Q: The target is a helix-turn-helix transcriptional regulator from Cohnella, and the binder is an antibody Fv.

Target sequence: MPATDREIDGAAECQSAIEEVLEVIGGKWSFLVIAHLKGSPVRFNELKRRIAGISTQSLAVFLRQLERSGIVRREVFPTLPVTVEYSLTEKGMDYAGLIEAIRRCGIKWRGGAQ

Starting heavy and light chains: VH: DVQLQESGPSLVKPSQTLSLTCSVTGDSITNGFWSWIRKFPGNRLEYMGFVLEEGDTYYNPSLKSRISITRDTSKNQYYLDLNSVTTEDTATYYCANDFLDYWGQGTLVTVSA VL: DIVLTQSPATLSVTPGNSVSLSCRASQSVSKSLHWYQQKSHESPRLLIKYASKLASGIPSRFSGSGSGTDFTLSINSVETEDFGMYFCQQGYDGPFTFGGGTKLEIK

Co-folded model of the target and the binder:
């Protein structure tokens, strides 16, 4: 990647990319939903059980938002009745890593700096 | 593109069950969740609830004891049943998708003796 | 439930002028505030999603702003097809709720 192309586009593209990420992870439940999807694929009601206090409406909304953003993969299986599973995409795994870094940073500085 | 269309009776008597069908084309109802909304005389909108792909539901607490939302994936349709209606349930009923960016045309249901 | 209060209830405007419509939430909804237009005998149409993002196919004369509890829909140079009802809707928490609407009418 040429250094000059990155430098020309850098400030505006960087700010836009950061804002996109912050909008996703700044959602009320987005942290917890992404964090609980890091493992094996999971069905809706199991994910709801893993996230204390989340309502069906909130979970449905955040999963669908994350799916449309390319963070969550939704797979439909032709069972009787139909089975649906949720997991993270490659982009979603990057977001999960970012969330873990934010969590670690927050814990590290909680007692000493504001 | 996604199209939704409500169908059902336009007149229901008090104490009966209001039953509506939403037919969806251009998308599978196993994708996301699918909503019912109503608009009362005087332009007040109320979100009624939704059904998820596996049949799980969410109902507005104001309606929880009276509302049932179901679906039939083979017909790509989902349904509203509202029990024990009164004249206060007179409204235009809409079906819509999850983020309310696609709406049906709406159907006026009048509840009267 | 999160109450959305829209003002004014009615707004009269001459085509070509600009207007702003207000929506105030009873508690923070962050940016989960959406705007709809509904003309007579039509279904609601999504205009603005997440406070400021223009929905697909919506003219750029529409814009939205705000976060938390105070939100504004702006229409630059109102056109005759813009008259009708405007609703805000929150998708943040609890049941989705709608504002009471603002009627935009010709002056």
């Amino acid at each position: 990647m040429p250094a000059t192309d990155r430098e020309i586009d850098g400030a505006a593209e960087c700010q836009s990319a950061i804002e996109e990420v912050l909008e996703v992870i700044g959602g009320k439940w987005s942290f917890l939903v992404i964090a609980h999807l890091k493992g094996s694929p999971v069905r809706f009601n199991e994910l709801k059980r893993r996230i204390a206090g989340i309502s069906t409406q909130s979970l449905a909304v955040f999963l669908r938002q994350l799916e449309r953003s390319g963070i969550v993969r939704r797979e439909v299986f032709p069972t009787l009745p139909v089975t649906v599973e949720y997991s993270l995409t490659e982009k979603g795994m990057d977001y999960a890593g970012l969330i873990e870094a934010i969590r670690r940073c927050g814990i590290k500085w909680r007692g000493g700096a504001q | 593109d996604v199209q939704l269309q409500e169908s059902g009776p336009s007149l229901v008597k008090p104490s009966q069950t209001l039953s509506l069908t939403c037919s969806v084309t251009g998308d599978s109802i196993t994708n996301g969740f699918w909503s019912w909304i109503r608009k009362f005389p005087g332009n007040r909108l109320e979100y009624m609830g939704f059904v998820l792909e596996e049949g799980d539901t969410y109902y507005n607490p104001s309606l929880k004891s009276r509302i049932s939302i179901t679906r039939d994936t083979s017909k790509n349709q989902y349904y509203l049943d509202l029990n024990s209606v009164t004249t206060e349930d007179t409204a235009t009923y809409y079906c819509a998708n999850d983020f309310l960016d696609y709406w049906g045309q709406g159907t006026l249901v009048t509840v009267s003796a | 439930d999160i109450v959305l209060t829209q003002s004014p209830a009615t707004l009269s405007v001459t085509p070509g002028n600009s207007v702003s419509l207000s929506c105030r939430a009873s508690q923070s909804v962050s940016k989960s505030l959406h705007w709809y237009q509904q003309k007579s005998h039509e279904s609601p149409r999504l205009l603005i999603k997440y406070a400021s993002k223009l929905a697909s196919g919506i003219p750029s004369r529409f814009s939205g702003s705000g976060s938390g509890t105070d939100f504004t829909l702006s229409i630059n140079s109102v056109e005759t097809e813009d008259f009708g009802m405007y609703f805000c809707q929150q998708g943040y928490d609890g049941p989705f709720t709608f504002g009471g609407g603002t009627k935009l009418e010709i002056k």

What is the site like?

A: It is largely helical. Target Ala60 and Val61 form a small nonpolar patch among Gln57, Arg64 and Arg68, and nearby strands and loops add residues such as Arg74 and Lys28. All structures and outcomes here are computed predictions, plausible but untested by experiment. Numbering runs sequentially along each chain, with no antibody scheme, and binder residues are marked heavy or light.

Q: The first trial is heavy F50R, in CDR-H2. What happens?

A: Predicted affinity falls sharply. Heavy Phe50 rests against target Thr56, Gln57 and Ala60, a surface that offers arginine no negative partner. The variant cannot be placed reliably on the target, so that mismatch is only a possible explanation. The starting sequence remains the working design, meaning the best so far.

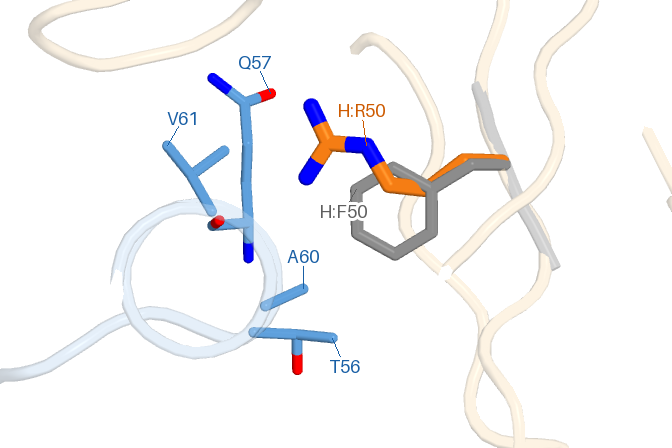
Heavy F50R is laid onto the earlier design's pose, with the old side chain gray, the new one orange, and target Thr56, Gln57, Ala60 and Val61 blue. In every panel, a dashed line is a polar contact in that particular model; some don't hold up in repeat predictions, and the text doesn't count them.

Q: What about light F96T, in CDR-L3?

A: Predicted affinity is about the same. Light Phe96 lies against target Gln57 and Val61, whereas threonine hydrogen-bonds to Gln57, including through backbone. Heavy Asp98 also loses its salt bridge to target Arg68. The gains and losses may cancel, and phenylalanine stays.

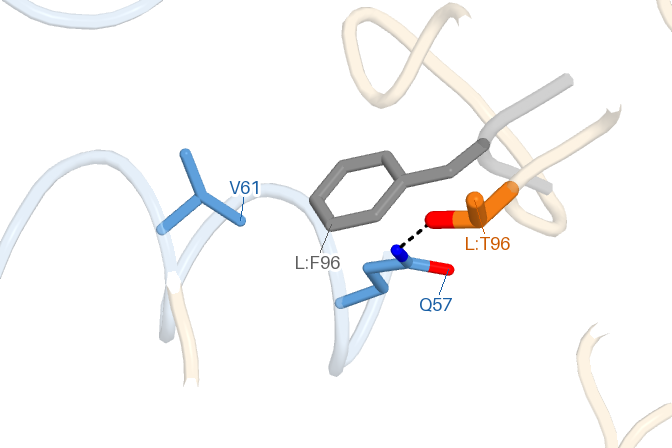
Light F96T is shown with target Gln57 and Val61.

Q: How does heavy D56V, in CDR-H2, fare?

A: It brings a large rise in predicted affinity. Heavy Asp56 hydrogen-bonds to target Asn45, while valine settles against target Phe44. Covering that ring with a nonpolar side chain probably pays better than holding a carboxylate nearby. The rise comes even though heavy Asn31 loses its hydrogen bond to target Arg74, and heavy Glu54 lets go of target Arg43 and Thr83. The substitution enters the working design.

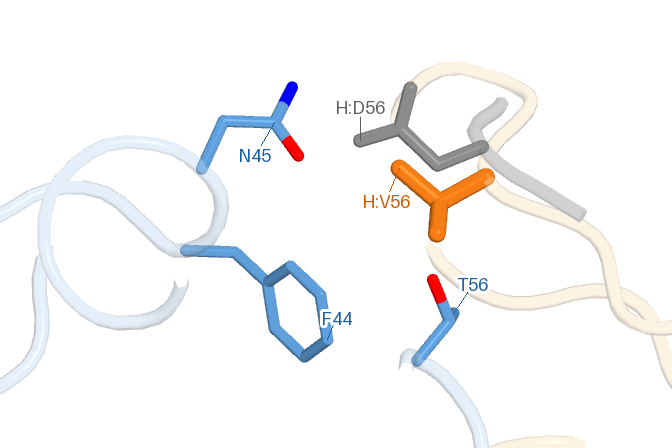
Heavy D56V is shown with target Phe44, Asn45 and Thr56.

Q: And heavy F50H, in the same loop?

A: Predicted affinity falls steeply, so heavy Phe50 stays. Histidine still touches target Gln57 but gives up Thr56 and Ala60. Heavy Tyr58 and light Gly94 lose their hydrogen bonds to target Gln57, although light Phe96 gains one and heavy Tyr58 reaches target Thr56. Together with the arginine trial, this suggests that the position needs nonpolar bulk, which a smaller, polar ring supplies poorly.

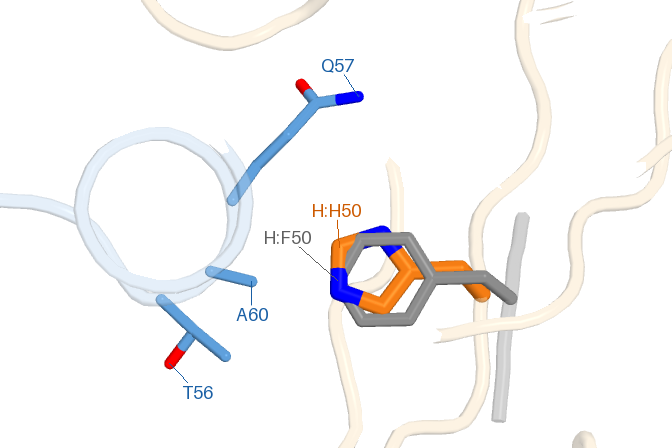
Heavy F50H is shown with target Thr56, Gln57 and Ala60.

Q: What does heavy D98I do in CDR-H3?

A: It causes a large fall in predicted affinity and is dropped. Heavy Asp98 forms salt bridges with target Arg64 and Arg68. Isoleucine fits against target Ala60, Val61 and Arg64 but cannot pair with a charge. Heavy Asn31 gains a backbone hydrogen bond to target Arg64, while heavy Phe33 loses target Val61 and light Gly94 loses its bond to target Gln57. The added nonpolar contact apparently cannot repay the lost charge pairing and disturbed neighbors.

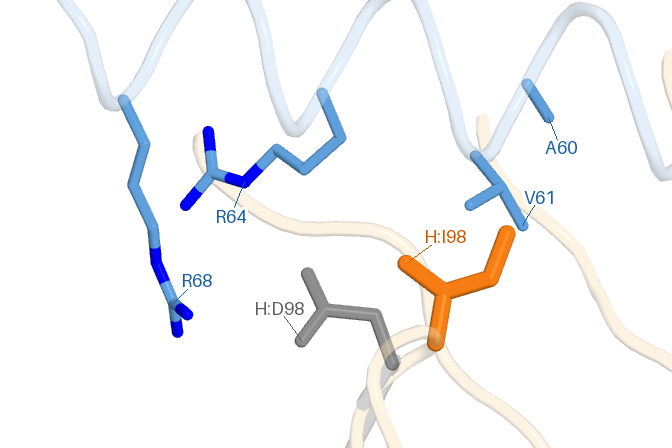
Heavy D98I is shown with target Ala60, Val61, Arg64 and Arg68.

Q: What about the adjacent substitution, heavy F99N?

A: Predicted affinity falls. The ring of heavy Phe99 spans target Val61, Arg64, Gln65 and Arg68, whereas asparagine reaches only Arg68, with a hydrogen bond. Arginine and glutamine have carbon-rich stems that a ring can lie on, and this broad coverage seems worth more than the new bond. Phenylalanine is retained.

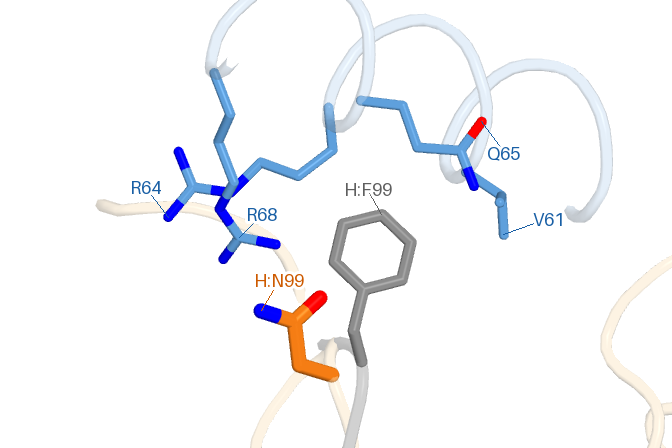
Heavy F99N is shown with target Val61, Arg64, Gln65 and Arg68.

Q: How does the trial of light P95Y, in CDR-L3, turn out?

A: Predicted affinity rises, and the working design takes the tyrosine. Light Pro95 only grazes target Gln57; tyrosine lies against it and hydrogen-bonds to target Ser55. Light Asp93 trades its salt bridge with target Lys28 for close packing and gains a backbone hydrogen bond to target Ser58. Heavy Glu53 loses contact with target Val84, and heavy Tyr58 loses its hydrogen bond to target Gln57. A ring with a polar tip plausibly suits this polar patch, though removing proline may also let the loop adjust.

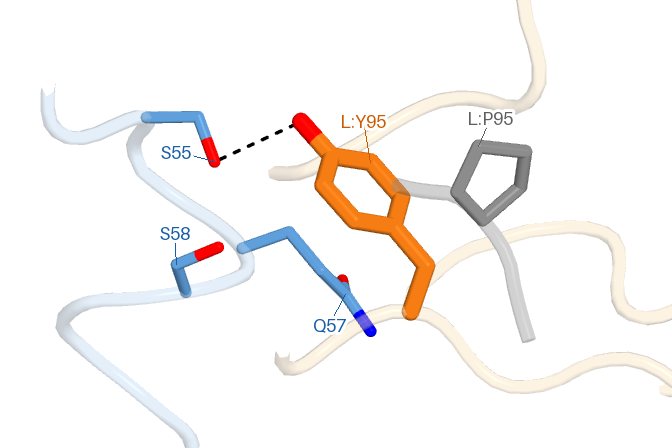
Light P95Y is shown with target Ser55, Gln57 and Ser58.

Q: What follows from light D93S, also in CDR-L3?

A: A fall in predicted affinity. Serine preserves the backbone hydrogen bond to target Ser58 but loses the contact with target Lys28. Even without a steady salt bridge, a negative charge near that lysine may help. Light Asp93 stays.

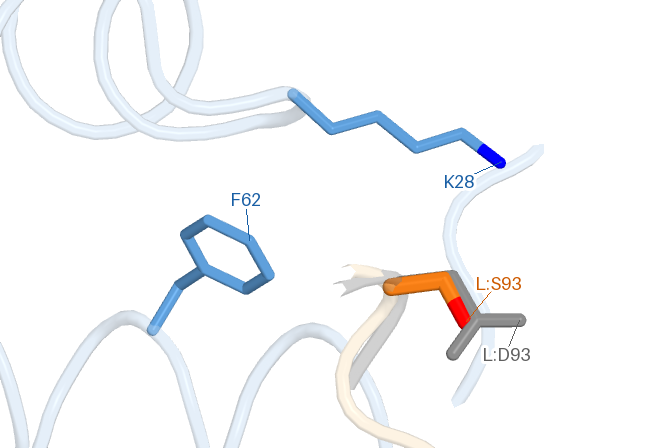
Light D93S is shown with target Lys28 and Phe62.

Q: And heavy D101S, in CDR-H3?

A: Predicted affinity hardly moves, and the substitution is not kept. Heavy Asp101 has a salt bridge to target Arg68, while serine makes no lasting contact. The bridge may add little because heavy Asp98 already pairs with that arginine.

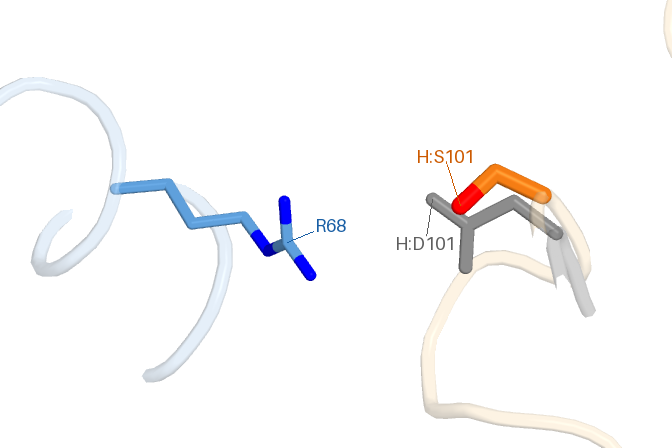
Heavy D101S is shown with target Arg68.

Q: What is the effect of heavy E54M, in CDR-H2?

A: There is essentially no change in predicted affinity. In this working design neither glutamate nor methionine holds a steady contact with the target, which may explain the indifference. Heavy Glu54 remains.

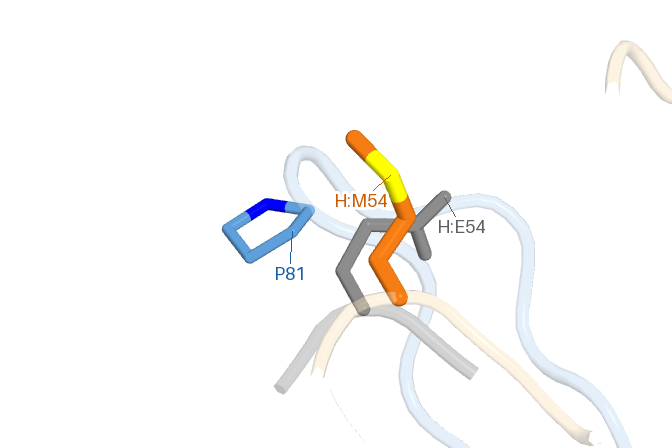
Heavy E54M is shown with target Pro81.

Q: How about light G94N, in CDR-L3?

A: Predicted affinity falls, so glycine stays. Both residues make a backbone hydrogen bond to target Gln57, but the neighbors shift. Light Tyr95 loses its bond to target Ser55 and its packing against Gln57, gaining a backbone bond to the latter instead. Light Asp93 gains a salt bridge to target Lys28 and a hydrogen bond to target Ser58. Glycine may permit a loop shape that seats the tyrosine well.

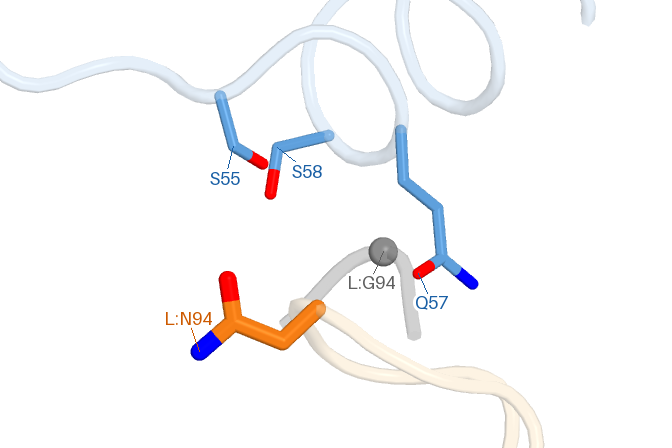
Light G94N is shown with target Ser55, Gln57 and Ser58, with the old binder laid onto the new pose.

Q: What happens with heavy E53L, in CDR-H2?

A: Predicted affinity rises. Heavy Glu53 has by now no stable contact with the target, whereas leucine nestles against target Val76 and Val82. Heavy Glu54 also gains a salt bridge to target Arg74, plus packing and a hydrogen bond with target Tyr86. The benefit probably reflects both a nonpolar match to the valines and a better-placed neighboring glutamate. Leucine joins the working design.

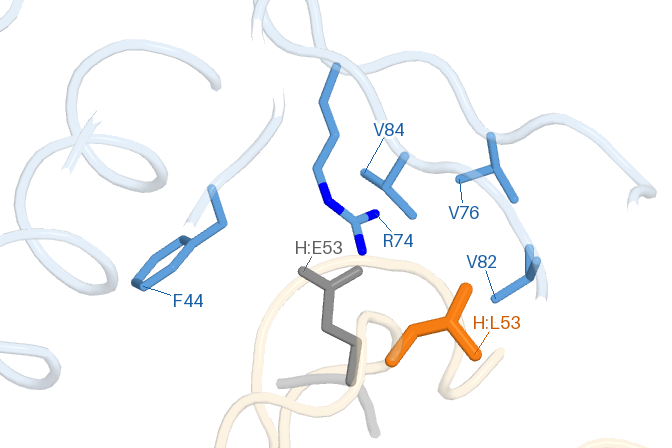
Heavy E53L is shown with target Phe44, Arg74, Val76, Val82 and Val84.

Q: What does heavy F33G do in CDR-H1?

A: Predicted affinity falls a long way. Heavy Phe33 covers target Ala60, Val61 and Arg64, and glycine keeps none of those contacts. Heavy Glu54 also stops packing against target Tyr86. Removing the ring likely leaves a gap over the helix and may loosen the loop, so phenylalanine is retained.

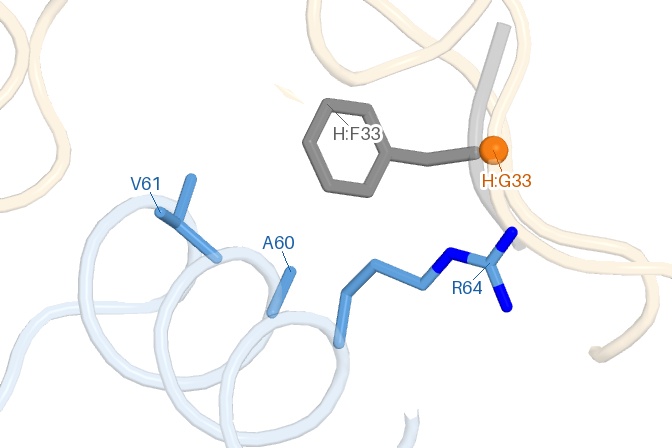
Heavy F33G is shown with target Ala60, Val61 and Arg64.

Q: And heavy G32W, next to it?

A: Predicted affinity stays about level, and glycine remains. Heavy Gly32 only brushes target Arg64 and Arg74, while tryptophan spreads across both and target Leu63, Glu67 and Tyr86. However, heavy Glu54 loses its packing with target Tyr86, and heavy Asp98 its salt bridge to target Arg68. Those losses may offset the larger footprint.

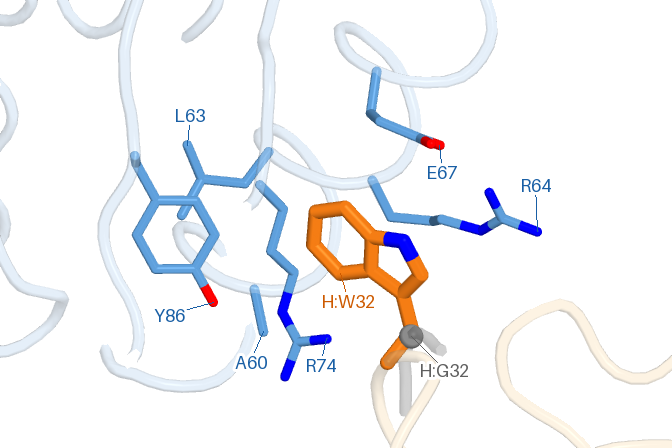
Heavy G32W is shown with target Ala60, Leu63, Arg64, Glu67, Arg74 and Tyr86.

Q: How does heavy Y58S, in CDR-H2, compare?

A: It leaves predicted affinity much as it is and is not adopted. Heavy Tyr58 leans on target Gln57; serine touches target Thr56 and Gln57 and hydrogen-bonds to the latter. Heavy Phe50 gains contact with target Thr56, and light Asp93 exchanges its bond to target Ser58 for polar links to Lys28 and Trp29. Heavy Asp98 loses packing with target Arg64, and heavy Asp101 its bridge to target Arg68. These scattered changes offer no simple explanation.

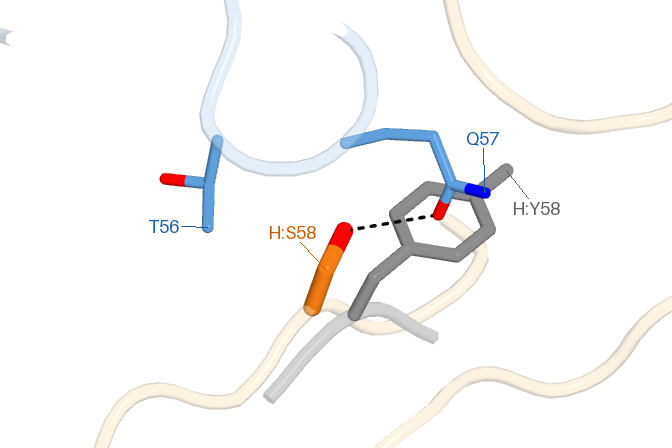
Heavy Y58S is shown with target Thr56 and Gln57.

Q: Which design is best overall?

A: The one carrying heavy D56V, light P95Y and heavy E53L. Its predicted affinity is far above that of the start, and its interface is modelled with confidence.

Final sequences: VH: DVQLQESGPSLVKPSQTLSLTCSVTGDSITNGFWSWIRKFPGNRLEYMGFVLLEGVTYYNPSLKSRISITRDTSKNQYYLDLNSVTTEDTATYYCANDFLDYWGQGTLVTVSA VL: DIVLTQSPATLSVTPGNSVSLSCRASQSVSKSLHWYQQKSHESPRLLIKYASKLASGIPSRFSGSGSGTDFTLSINSVETEDFGMYFCQQGYDGYFTFGGGTKLEIK

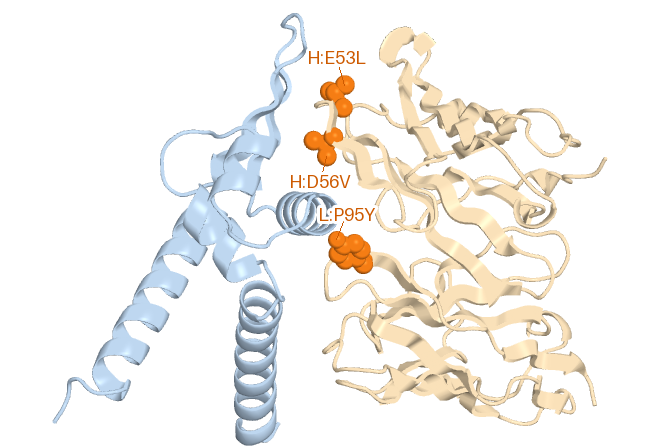
The whole final complex is shown with the target pale blue, the binder pale orange, and the side chains that differ from the start as orange spheres.

Q: What does this target want from a binder?

A: The predictions favor large nonpolar rings at heavy positions 33, 50 and 99, covering the target helix from Gln57 to Arg68, with heavy Asp98 pairing with its arginines. They favor aliphatic side chains at heavy 56, against target Phe44, and heavy 53, against target Val76 and Val82. On the light chain they favor Tyr95 reaching target Ser55, with Gly94 beside it and Asp93 near target Lys28.

They argue against stripping those heavy-chain rings, swapping them for polar side chains, or trading the charge of heavy Asp98 for hydrophobic bulk. Heavy positions 32, 58 and 101 and light 96 tolerate the substitutions tried, as does heavy 54 while it is out of contact. A new contact is no guarantee of higher predicted affinity, so each is best weighed against what the rest of the interface gives up.